Mutations in a minibinder designed against flavodoxin

The target is flavodoxin, with the sequence: MGTVLIVYGSSMGNTESVAETIQDVLENADFDVTAQNVNETSAEDVKNYDYLLVGCSTWGDGELWDDFVPFHDELSTISLQGKKGAVFGCGDSNYPQFCNAVDIIERTLTRSGMETAIKSLKIDIVKGDVDEQIDTIEEWAQKLADSLQ

The starting binder, 69 residues long, has the sequence: VDFDEFLKKYGGAIKVKDKNGKEYKIEFSKRYSDKKYPYKFNVAYWEGNEFKSFTTTDEEEIRKYLPQQ

Here is the predicted structure of the unmutated complex.
Amino acid sequence: MGTVLIVYGSSMGNTESVAETIQDVLENADFDVTAQNVNETSAEDVKNYDYLLVGCSTWGDGELWDDFVPFHDELSTISLQGKKGAVFGCGDSNYPQFCNAVDIIERTLTRSGMETAIKSLKIDIVKGDVDEQIDTIEEWAQKLADSLQ
Amino acid sequence: VDFDEFLKKYGGAIKVKDKNGKEYKIEFSKRYSDKKYPYKFNVAYWEGNEFKSFTTTDEEEIRKYLPQQ
């Protein structure tokens, strides 16, 4: 039983929906989960939790969603040694830089010392709505829960 | 059009057609970092087999694509 912070930056609500599904799976696996919008989160908040999950929508030409940028910059300035977590996000595979926000964040977290528990989750909205991909998200979240225990 | 209401109803994405039947996907979201231009929009469409897109913060440009009420 550990504490998990899920921080999400969701431009259109899709990444928030993914975060909610992950939260439900982890809570059923007896984790104590807090999920919150990046607008309400500081890098200092991260220190209060055993595990960190970060989700961000990809916008524009492979960019982080605008509201996520300050939090991302803060994460690059702190030590995440001893933290374990994972990254997720939604994107659109018609664009050349599919889910690039996920890759940017994962690089920053690992450079700051975080151990990634599993390969990041990238949800392609071209393949269907988030609701149509719930099985994929739940499988990923269960594997994550197994890795954290 | 009240984009706050639109966000609540559609979750930030809509498909629309212009008067000639050309289809556009408009994605939009509220950002809290800019009070003067609080919404950012992405408009995407196909020209033949070529995927095209652009972003804007100009709400008046976007209103021309939206259904008239």

All structures and binding outcomes described here come from prediction, and none has been measured.

The first design places asparagine in place of binder Lys25 (strand 2), lysine in place of Arg31 (a loop) and threonine in place of Ser53 (strand 4). Its parent, the starting binder, has no reliable placement on the target, so the old residues have no assignable contacts. The combination likely disfavors complex formation. The variant also lacks a defined pose, leaving no contacts to explain the result.

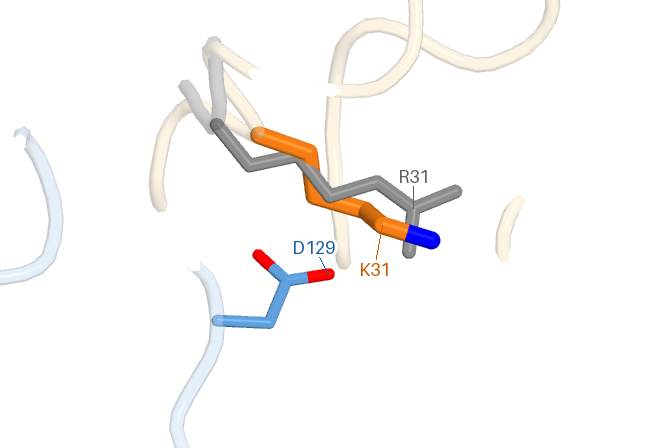
Lysine in place of binder Arg31, superposed, with target Asp129; old side chains are gray, new ones orange and target residues blue. Here and below, any dashes link polar atoms that lie close in one sampled model; the text counts only contacts that most of the models share.

The second design has tyrosine in place of binder Phe51 (strand 4), whose partners are likewise undefined. Our model estimates that this diminishes binding. The pose remains uncertain, so the effect of the added hydroxyl cannot be traced.

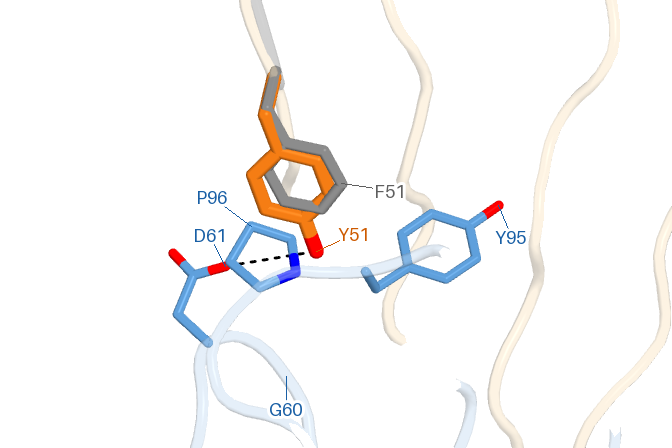
Tyrosine in place of binder Phe51, superposed, with target Gly60, Asp61, Tyr95 and Pro96.

The third design has alanine in place of binder Ser29 (strand 2), again without known contacts. The model output is improved binding to the target. A defined complex appears, with Ala29 against target Ser11, Trp59 and Trp65. A small nonpolar side chain probably suits these tryptophans better than a hydroxyl, which is costly to bury without a partner. This design becomes the parent.

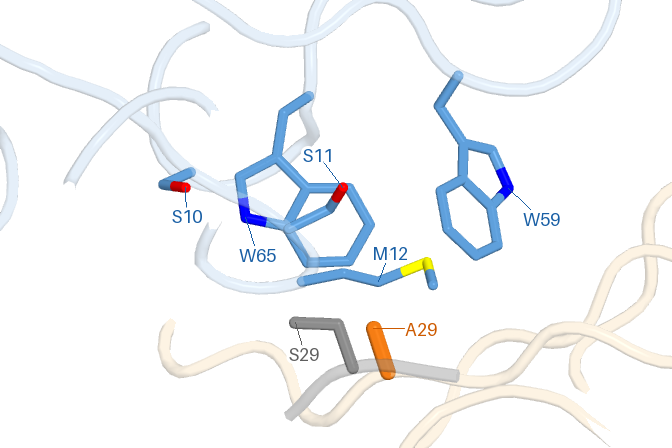
Alanine in place of binder Ser29, with target Ser10, Ser11, Met12, Trp59 and Trp65.

The fourth design has isoleucine in place of binder Phe41 (strand 3), which only grazes target Trp59. The mutation likely favors complex formation by a wide margin. Ile41 is just as peripheral, but its surroundings change. Binder Lys25 and Glu27 reach target Tyr95, and Glu27 hydrogen bonds to the backbone of target Gly60 and escapes the like charge of target Asp92. Binder Tyr32 and Lys40 lose contact with target Asn39 and Trp65, respectively. The benefit seems indirect, perhaps because a β-branched residue, well suited to a strand, changes how the sheet sits. Ile41 is carried forward.

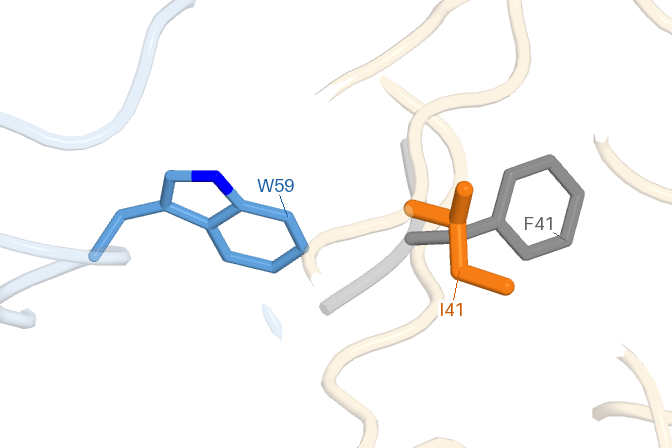
Isoleucine in place of binder Phe41, with target Trp59.

The fifth design has histidine in place of binder Arg31 and isoleucine in place of Phe51. Arg31 lies against target Trp65 and forms a salt bridge with Asp66, while Phe51 meets target Asp61, Tyr95 and Pro96. Our model estimates that the pair sharply diminishes binding. No dependable pose remains. Histidine is shorter than arginine and mostly neutral, and isoleucine has no ring, so either could be responsible. The parent is retained.

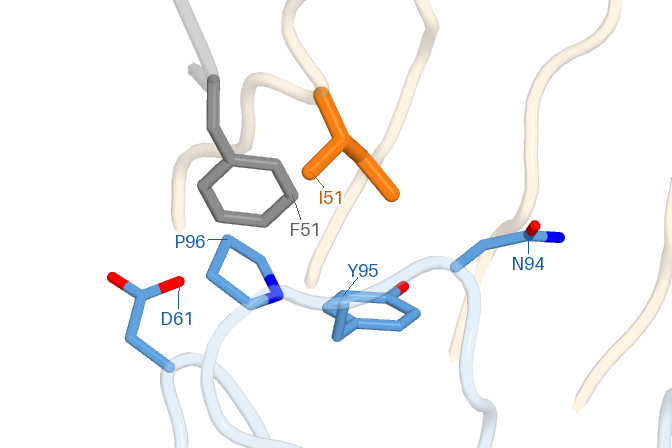
Isoleucine in place of binder Phe51, with target Asp61, Asn94, Tyr95 and Pro96.

The sixth design has threonine in place of binder Phe51, the ring beside target Asp61, Tyr95 and Pro96. The model output is greatly impaired binding. This mutation alone leaves the complex undefined, suggesting that a small polar side chain cannot replace the broad aromatic surface offered to target Tyr95 and Pro96.

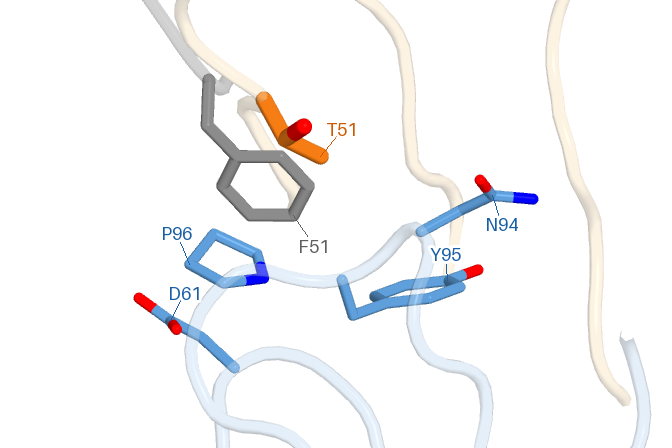
Threonine in place of binder Phe51, superposed, with target Asp61, Asn94, Tyr95 and Pro96.

The seventh design has tyrosine in place of binder Lys25 and leucine in place of Asn42 (strand 3). Lys25 forms a salt bridge with target Asp92 and touches Asn94 and Tyr95, while Asn42 rests on target Trp59. The pair likely disfavors complex formation. The new residues keep the packing contacts, but the salt bridge disappears and binder Ala44 leaves target Tyr95. These losses may explain the result, though neither mutation is isolated, and neither is kept.

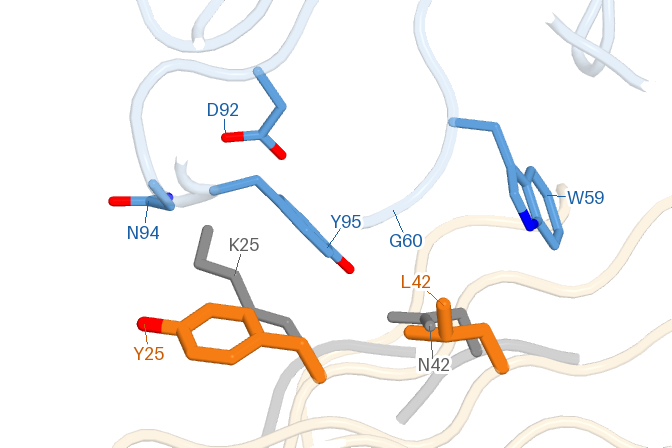
Tyrosine and leucine in place of binder Lys25 and Asn42, with target Trp59, Gly60, Asp92, Asn94 and Tyr95.

The eighth design has leucine in place of binder Lys30 (strand 2), which is in marginal contact with target Trp65. Our model estimates that this greatly diminishes binding. The binder can no longer be placed reliably. So slight a contact does not explain this, although losing a positive charge could matter against an acidic target.

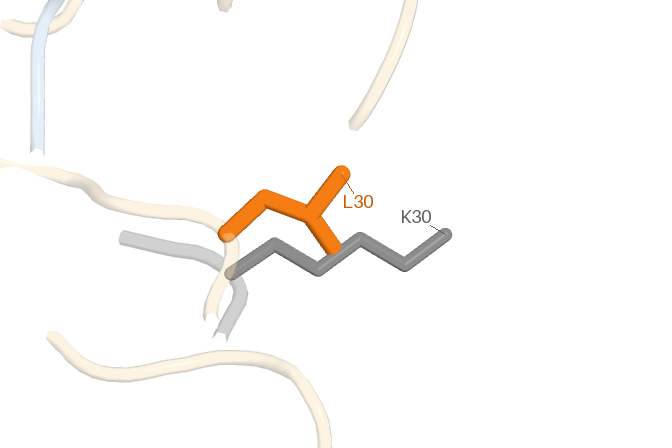
Leucine in place of binder Lys30, with no target residue near enough to draw.

The ninth design has tyrosine in place of binder Glu27 (strand 2) and threonine in place of Ser33 (loop). Glu27 touches target Met12, Trp59 and Tyr95 and hydrogen bonds to the Gly60 backbone. Ser33 hydrogen bonds to target Asp67 through both side chain and backbone. The model output is improved binding. Tyr27 keeps the packing partners, adds target Asp92 and Ile125, and trades the Gly60 bond for one to Asp92. Thr33 keeps only the backbone bond to target Asp67 but reaches Pro70. Binder Lys40 regains target Trp65 and Asn42 hydrogen bonds to target Tyr95, while binder Lys25 and Ala44 leave that tyrosine and binder Trp46 leaves target Pro96. A neutral ring with a hydroxyl plausibly suits a hydrophobic patch edged by aspartate, but the credit cannot be divided. Both mutations enter the parent.

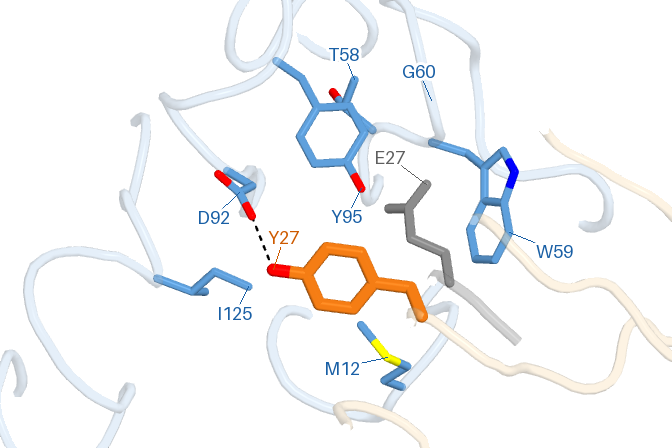
Tyrosine in place of binder Glu27, with target Met12, Thr58, Trp59, Gly60, Asp92, Tyr95 and Ile125.

The tenth design has glutamate in place of binder Ala29, proline in place of Arg31 and tyrosine in place of Lys40 (strand 3). Ala29 sits against target Ser11, Trp59 and Trp65. Arg31 and Lys40 each touch target Trp65 and form a salt bridge with Asp66, and Lys40 also meets Trp59. The combination likely strongly disfavors complex formation. No credible pose is found, perhaps because both salt bridges are removed and a carboxylate is forced toward the tryptophans. The parent stands.

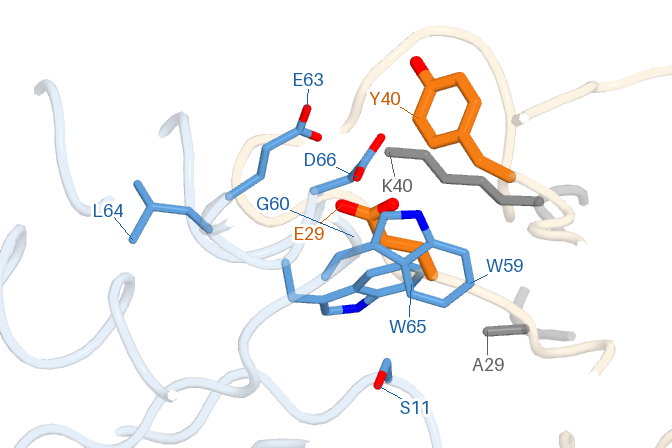
Glutamate and tyrosine in place of binder Ala29 and Lys40, superposed, with target Ser11, Trp59, Gly60 and Glu63 to Asp66.

The eleventh design has methionine in place of binder Arg31, serine in place of Tyr32 (loop) and aspartate in place of Ala44 (strand 3). Arg31 contacts target Trp65 and pairs with Asp66, Tyr32 lies against target Asp67 and binds it through a backbone hydrogen bond, and Ala44 brushes target Tyr95. Our model estimates that these mutations greatly diminish binding. The pose becomes uncertain. Removing a positive charge and adding a negative one probably suits this acidic surface poorly, though no single cause is established.

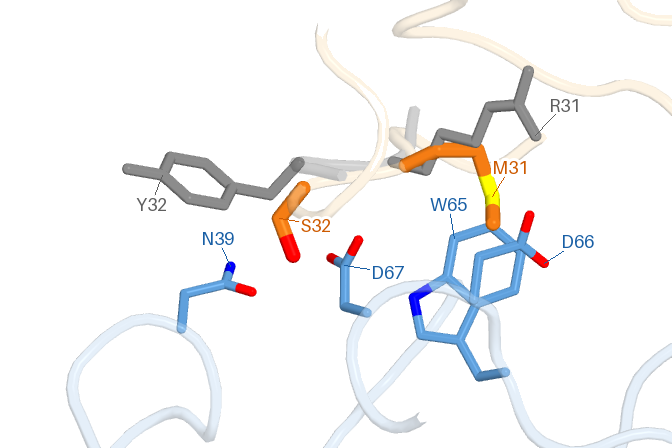
Methionine and serine in place of binder Arg31 and Tyr32, superposed, with target Asn39, Trp65, Asp66 and Asp67.

The twelfth design has phenylalanine in place of binder Tyr27 and histidine in place of Arg31. Tyr27 spans target Met12, Trp59, Tyr95 and Ile125 and hydrogen bonds to Asp92, while Arg31 engages target Trp65 and Asp66. The model output is severely impaired binding, without a settled pose. Phenylalanine cannot donate the hydrogen bond and histidine is unlikely to keep the salt bridge, so either loss may be decisive.

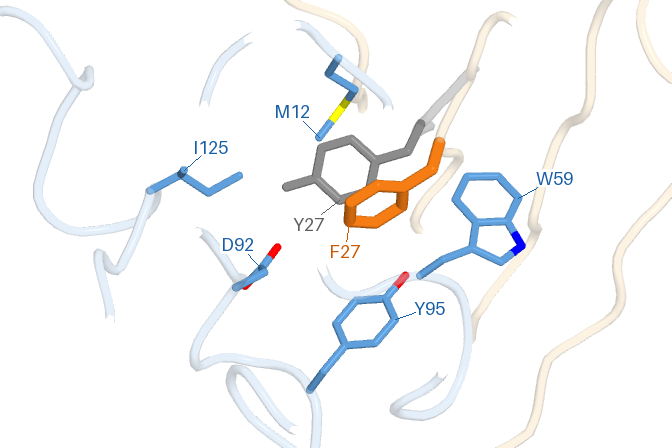
Phenylalanine in place of binder Tyr27, with target Met12, Trp59, Asp92, Tyr95 and Ile125.

The thirteenth design has glutamine in place of binder Phe28 (strand 2), which lightly touches target Met12 and Trp59. This likely strongly disfavors complex formation. The binder loses its defined placement, which such light contacts do not explain. The ring may instead support the strand that carries binder Tyr27 and Ala29.

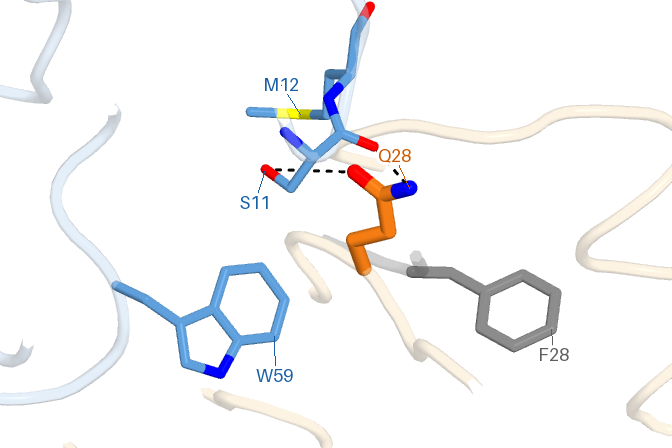
Glutamine in place of binder Phe28, with target Ser11, Met12 and Trp59.

The fourteenth design has lysine in place of binder Tyr32, aspartate in place of Asn42 and tyrosine in place of Phe51. Tyr32 contacts target Asp67, with a backbone hydrogen bond. Asn42 touches target Trp59 and hydrogen bonds to Tyr95, and Phe51 now rests on target Asn94 and Tyr95. Our model estimates that the combination boosts binding. Lys32 keeps the backbone bond and reaches target Asn39, Asp42 keeps the Trp59 contact and Tyr95 bond, and Tyr51 keeps its partners. Binder Ala44 and Trp46 meet target Tyr95 and Asn94, respectively, while binder Lys25 loses its salt bridge to target Asp92 and binder Thr33 leaves target Asp67. Lysine may suit the nearby acidic helix, but no mutation can be credited alone. Tyr51 was unfavorable in the starting binder, so its effect either depends on context or is outweighed here. All three are carried forward.

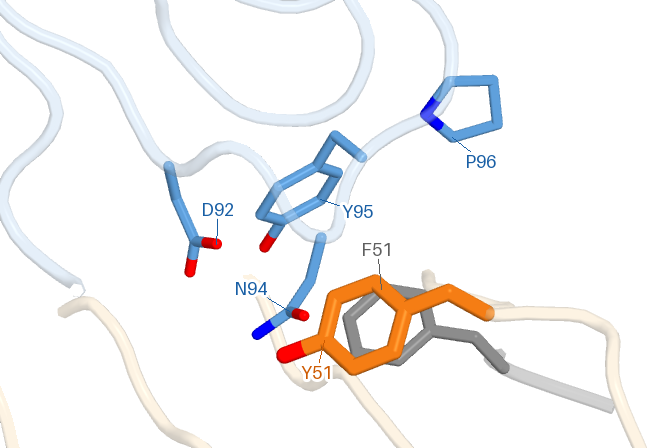
Tyrosine in place of binder Phe51, with target Asp92, Asn94, Tyr95 and Pro96.

The fifteenth design has asparagine in place of binder Tyr27, tyrosine in place of Lys30 and glutamate in place of Lys32. Tyr27 fills the patch between target Met12, Trp59, Asp92, Tyr95 and Ile125, Lys30 grazes target Trp65, and Lys32 meets target Asn39 and Asp67. The model output is greatly impaired binding. No trustworthy pose survives, plausibly because the ring at position 27 and both positive charges are gone and a carboxylate lies near target Asp67.

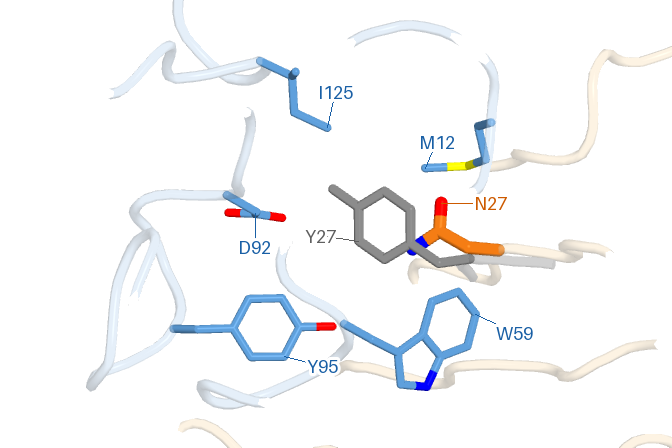
Asparagine in place of binder Tyr27, superposed, with target Met12, Trp59, Asp92, Tyr95 and Ile125.

The sixteenth design has tyrosine in place of binder Phe28, at the fringe of target Met12 and Trp59. This likely disfavors complex formation. The pose and the light contacts persist, so the interface offers no explanation, although the hydroxyl may fit poorly within the binder. The parent is unchanged.

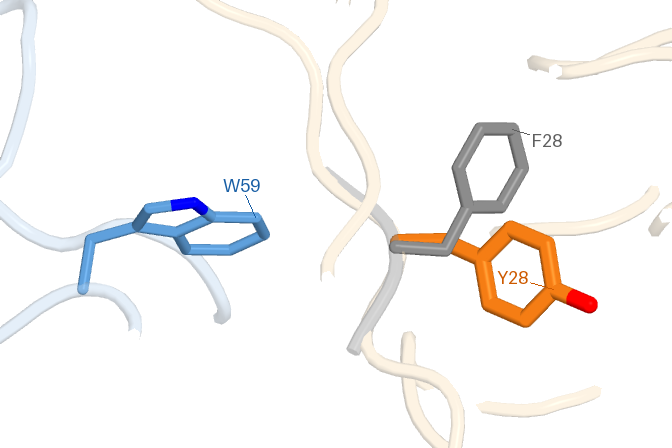
Tyrosine in place of binder Phe28, with target Trp59.

The seventeenth design has serine in place of the same binder Phe28, beside target Met12 and Trp59. Our model estimates that this sharply diminishes binding. As with glutamine, the complex becomes undefined, consistent with a structural need for the ring.

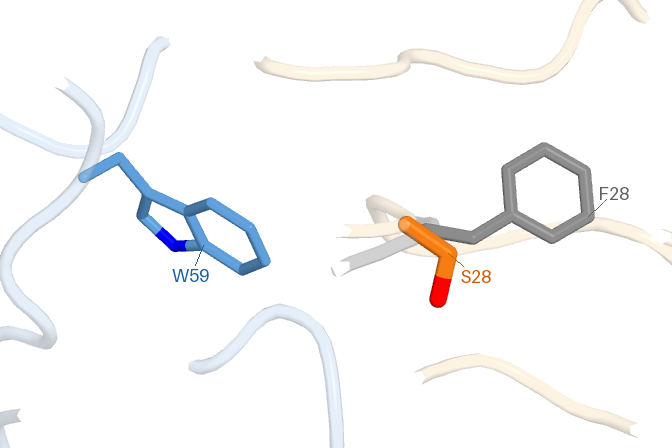
Serine in place of binder Phe28, with target Trp59.

The eighteenth design has tryptophan in place of both binder Ala13 (strand 1) and Phe28. Each old residue skims target Met12, and Phe28 also skims Trp59. The model output is strongly impaired binding. Trp13 finds no consistent partner, Trp28 only brushes target Met12, and the binder shifts. Binder Arg31 loses its salt bridge to target Asp66, and binder Thr33 and Ala44 leave target Pro70 and Tyr95, respectively. Excess bulk at either position may be the cause, and neither mutation is kept.

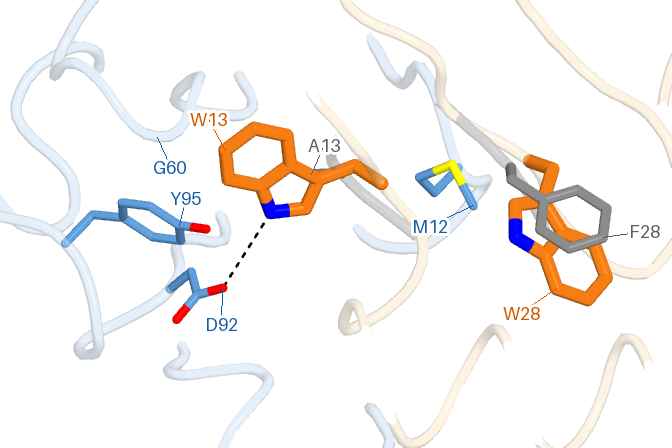
Tryptophan in place of binder Ala13 and Phe28, superposed, with target Met12, Gly60, Asp92 and Tyr95.

The nineteenth design has alanine in place of binder Thr33, which leans on target Pro70. This likely strongly disfavors complex formation. Ala33 touches target Asp67 instead, and binder Thr55 loses its hydrogen bond to target Trp59. The larger threonine may hold the loop in a position on which more distant contacts depend.

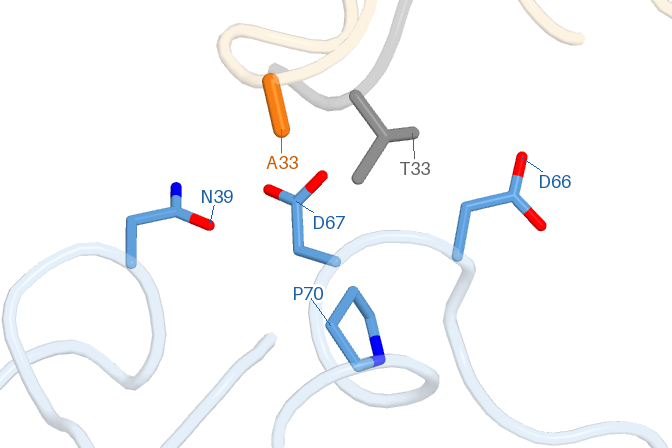
Alanine in place of binder Thr33, with target Asn39, Asp66, Asp67 and Pro70.

The best design overall is the fourteenth, which has a confidently modelled interface and is predicted to bind far better than the starting binder. It carries the mutations Tyr27, Ala29, Lys32, Thr33, Ile41, Asp42 and Tyr51, and its sequence is: VDFDEFLKKYGGAIKVKDKNGKEYKIYFAKRKTDKKYPYKIDVAYWEGNEYKSFTTTDEEEIRKYLPQQ

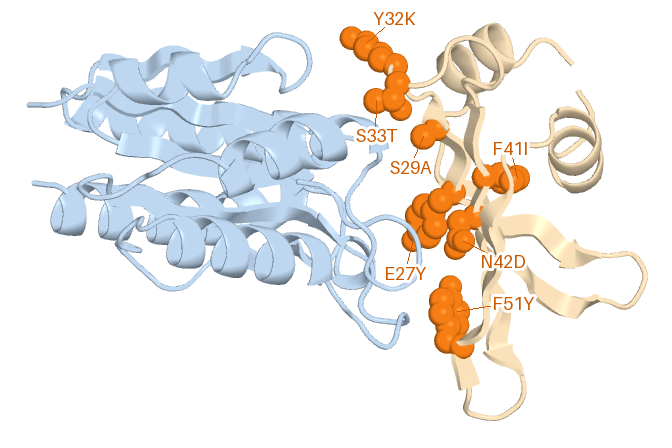
The final complex, with the target pale blue, the binder pale orange and side chains that differ from the start as orange spheres.

Against this flavodoxin, the predictions favor a binder sheet that covers the exposed aromatic residues and complements the neighboring aspartates. Target Trp59 and Trp65 favor a small nonpolar side chain at binder position 29. The patch around target Met12, Tyr95 and Ile125 suits tyrosine at position 27, whose hydroxyl reaches target Asp92. Target Asn94 and Tyr95 favor an aromatic ring at position 51, with binder Ala44 and Trp46 alongside. Binder Asp42 and Thr55 hydrogen bond to target Tyr95 and Trp59, respectively. The acidic helix is met by binder Arg31 and Lys40, which pair with target Asp66, by the backbone of binder Lys32 at target Asp67, and by binder Thr33 at target Pro70.

The predictions also favor binder Phe28, Lys30 and Ile41, although these hardly touch the target. They argue against small or nonaromatic residues at position 51, alanine at 33, and polar or larger replacements at 28. Removing positive charge near target Asp66 and Asp67, adding carboxylates there, and replacing binder Tyr27 also appear unfavorable, though that evidence comes largely from combined mutations.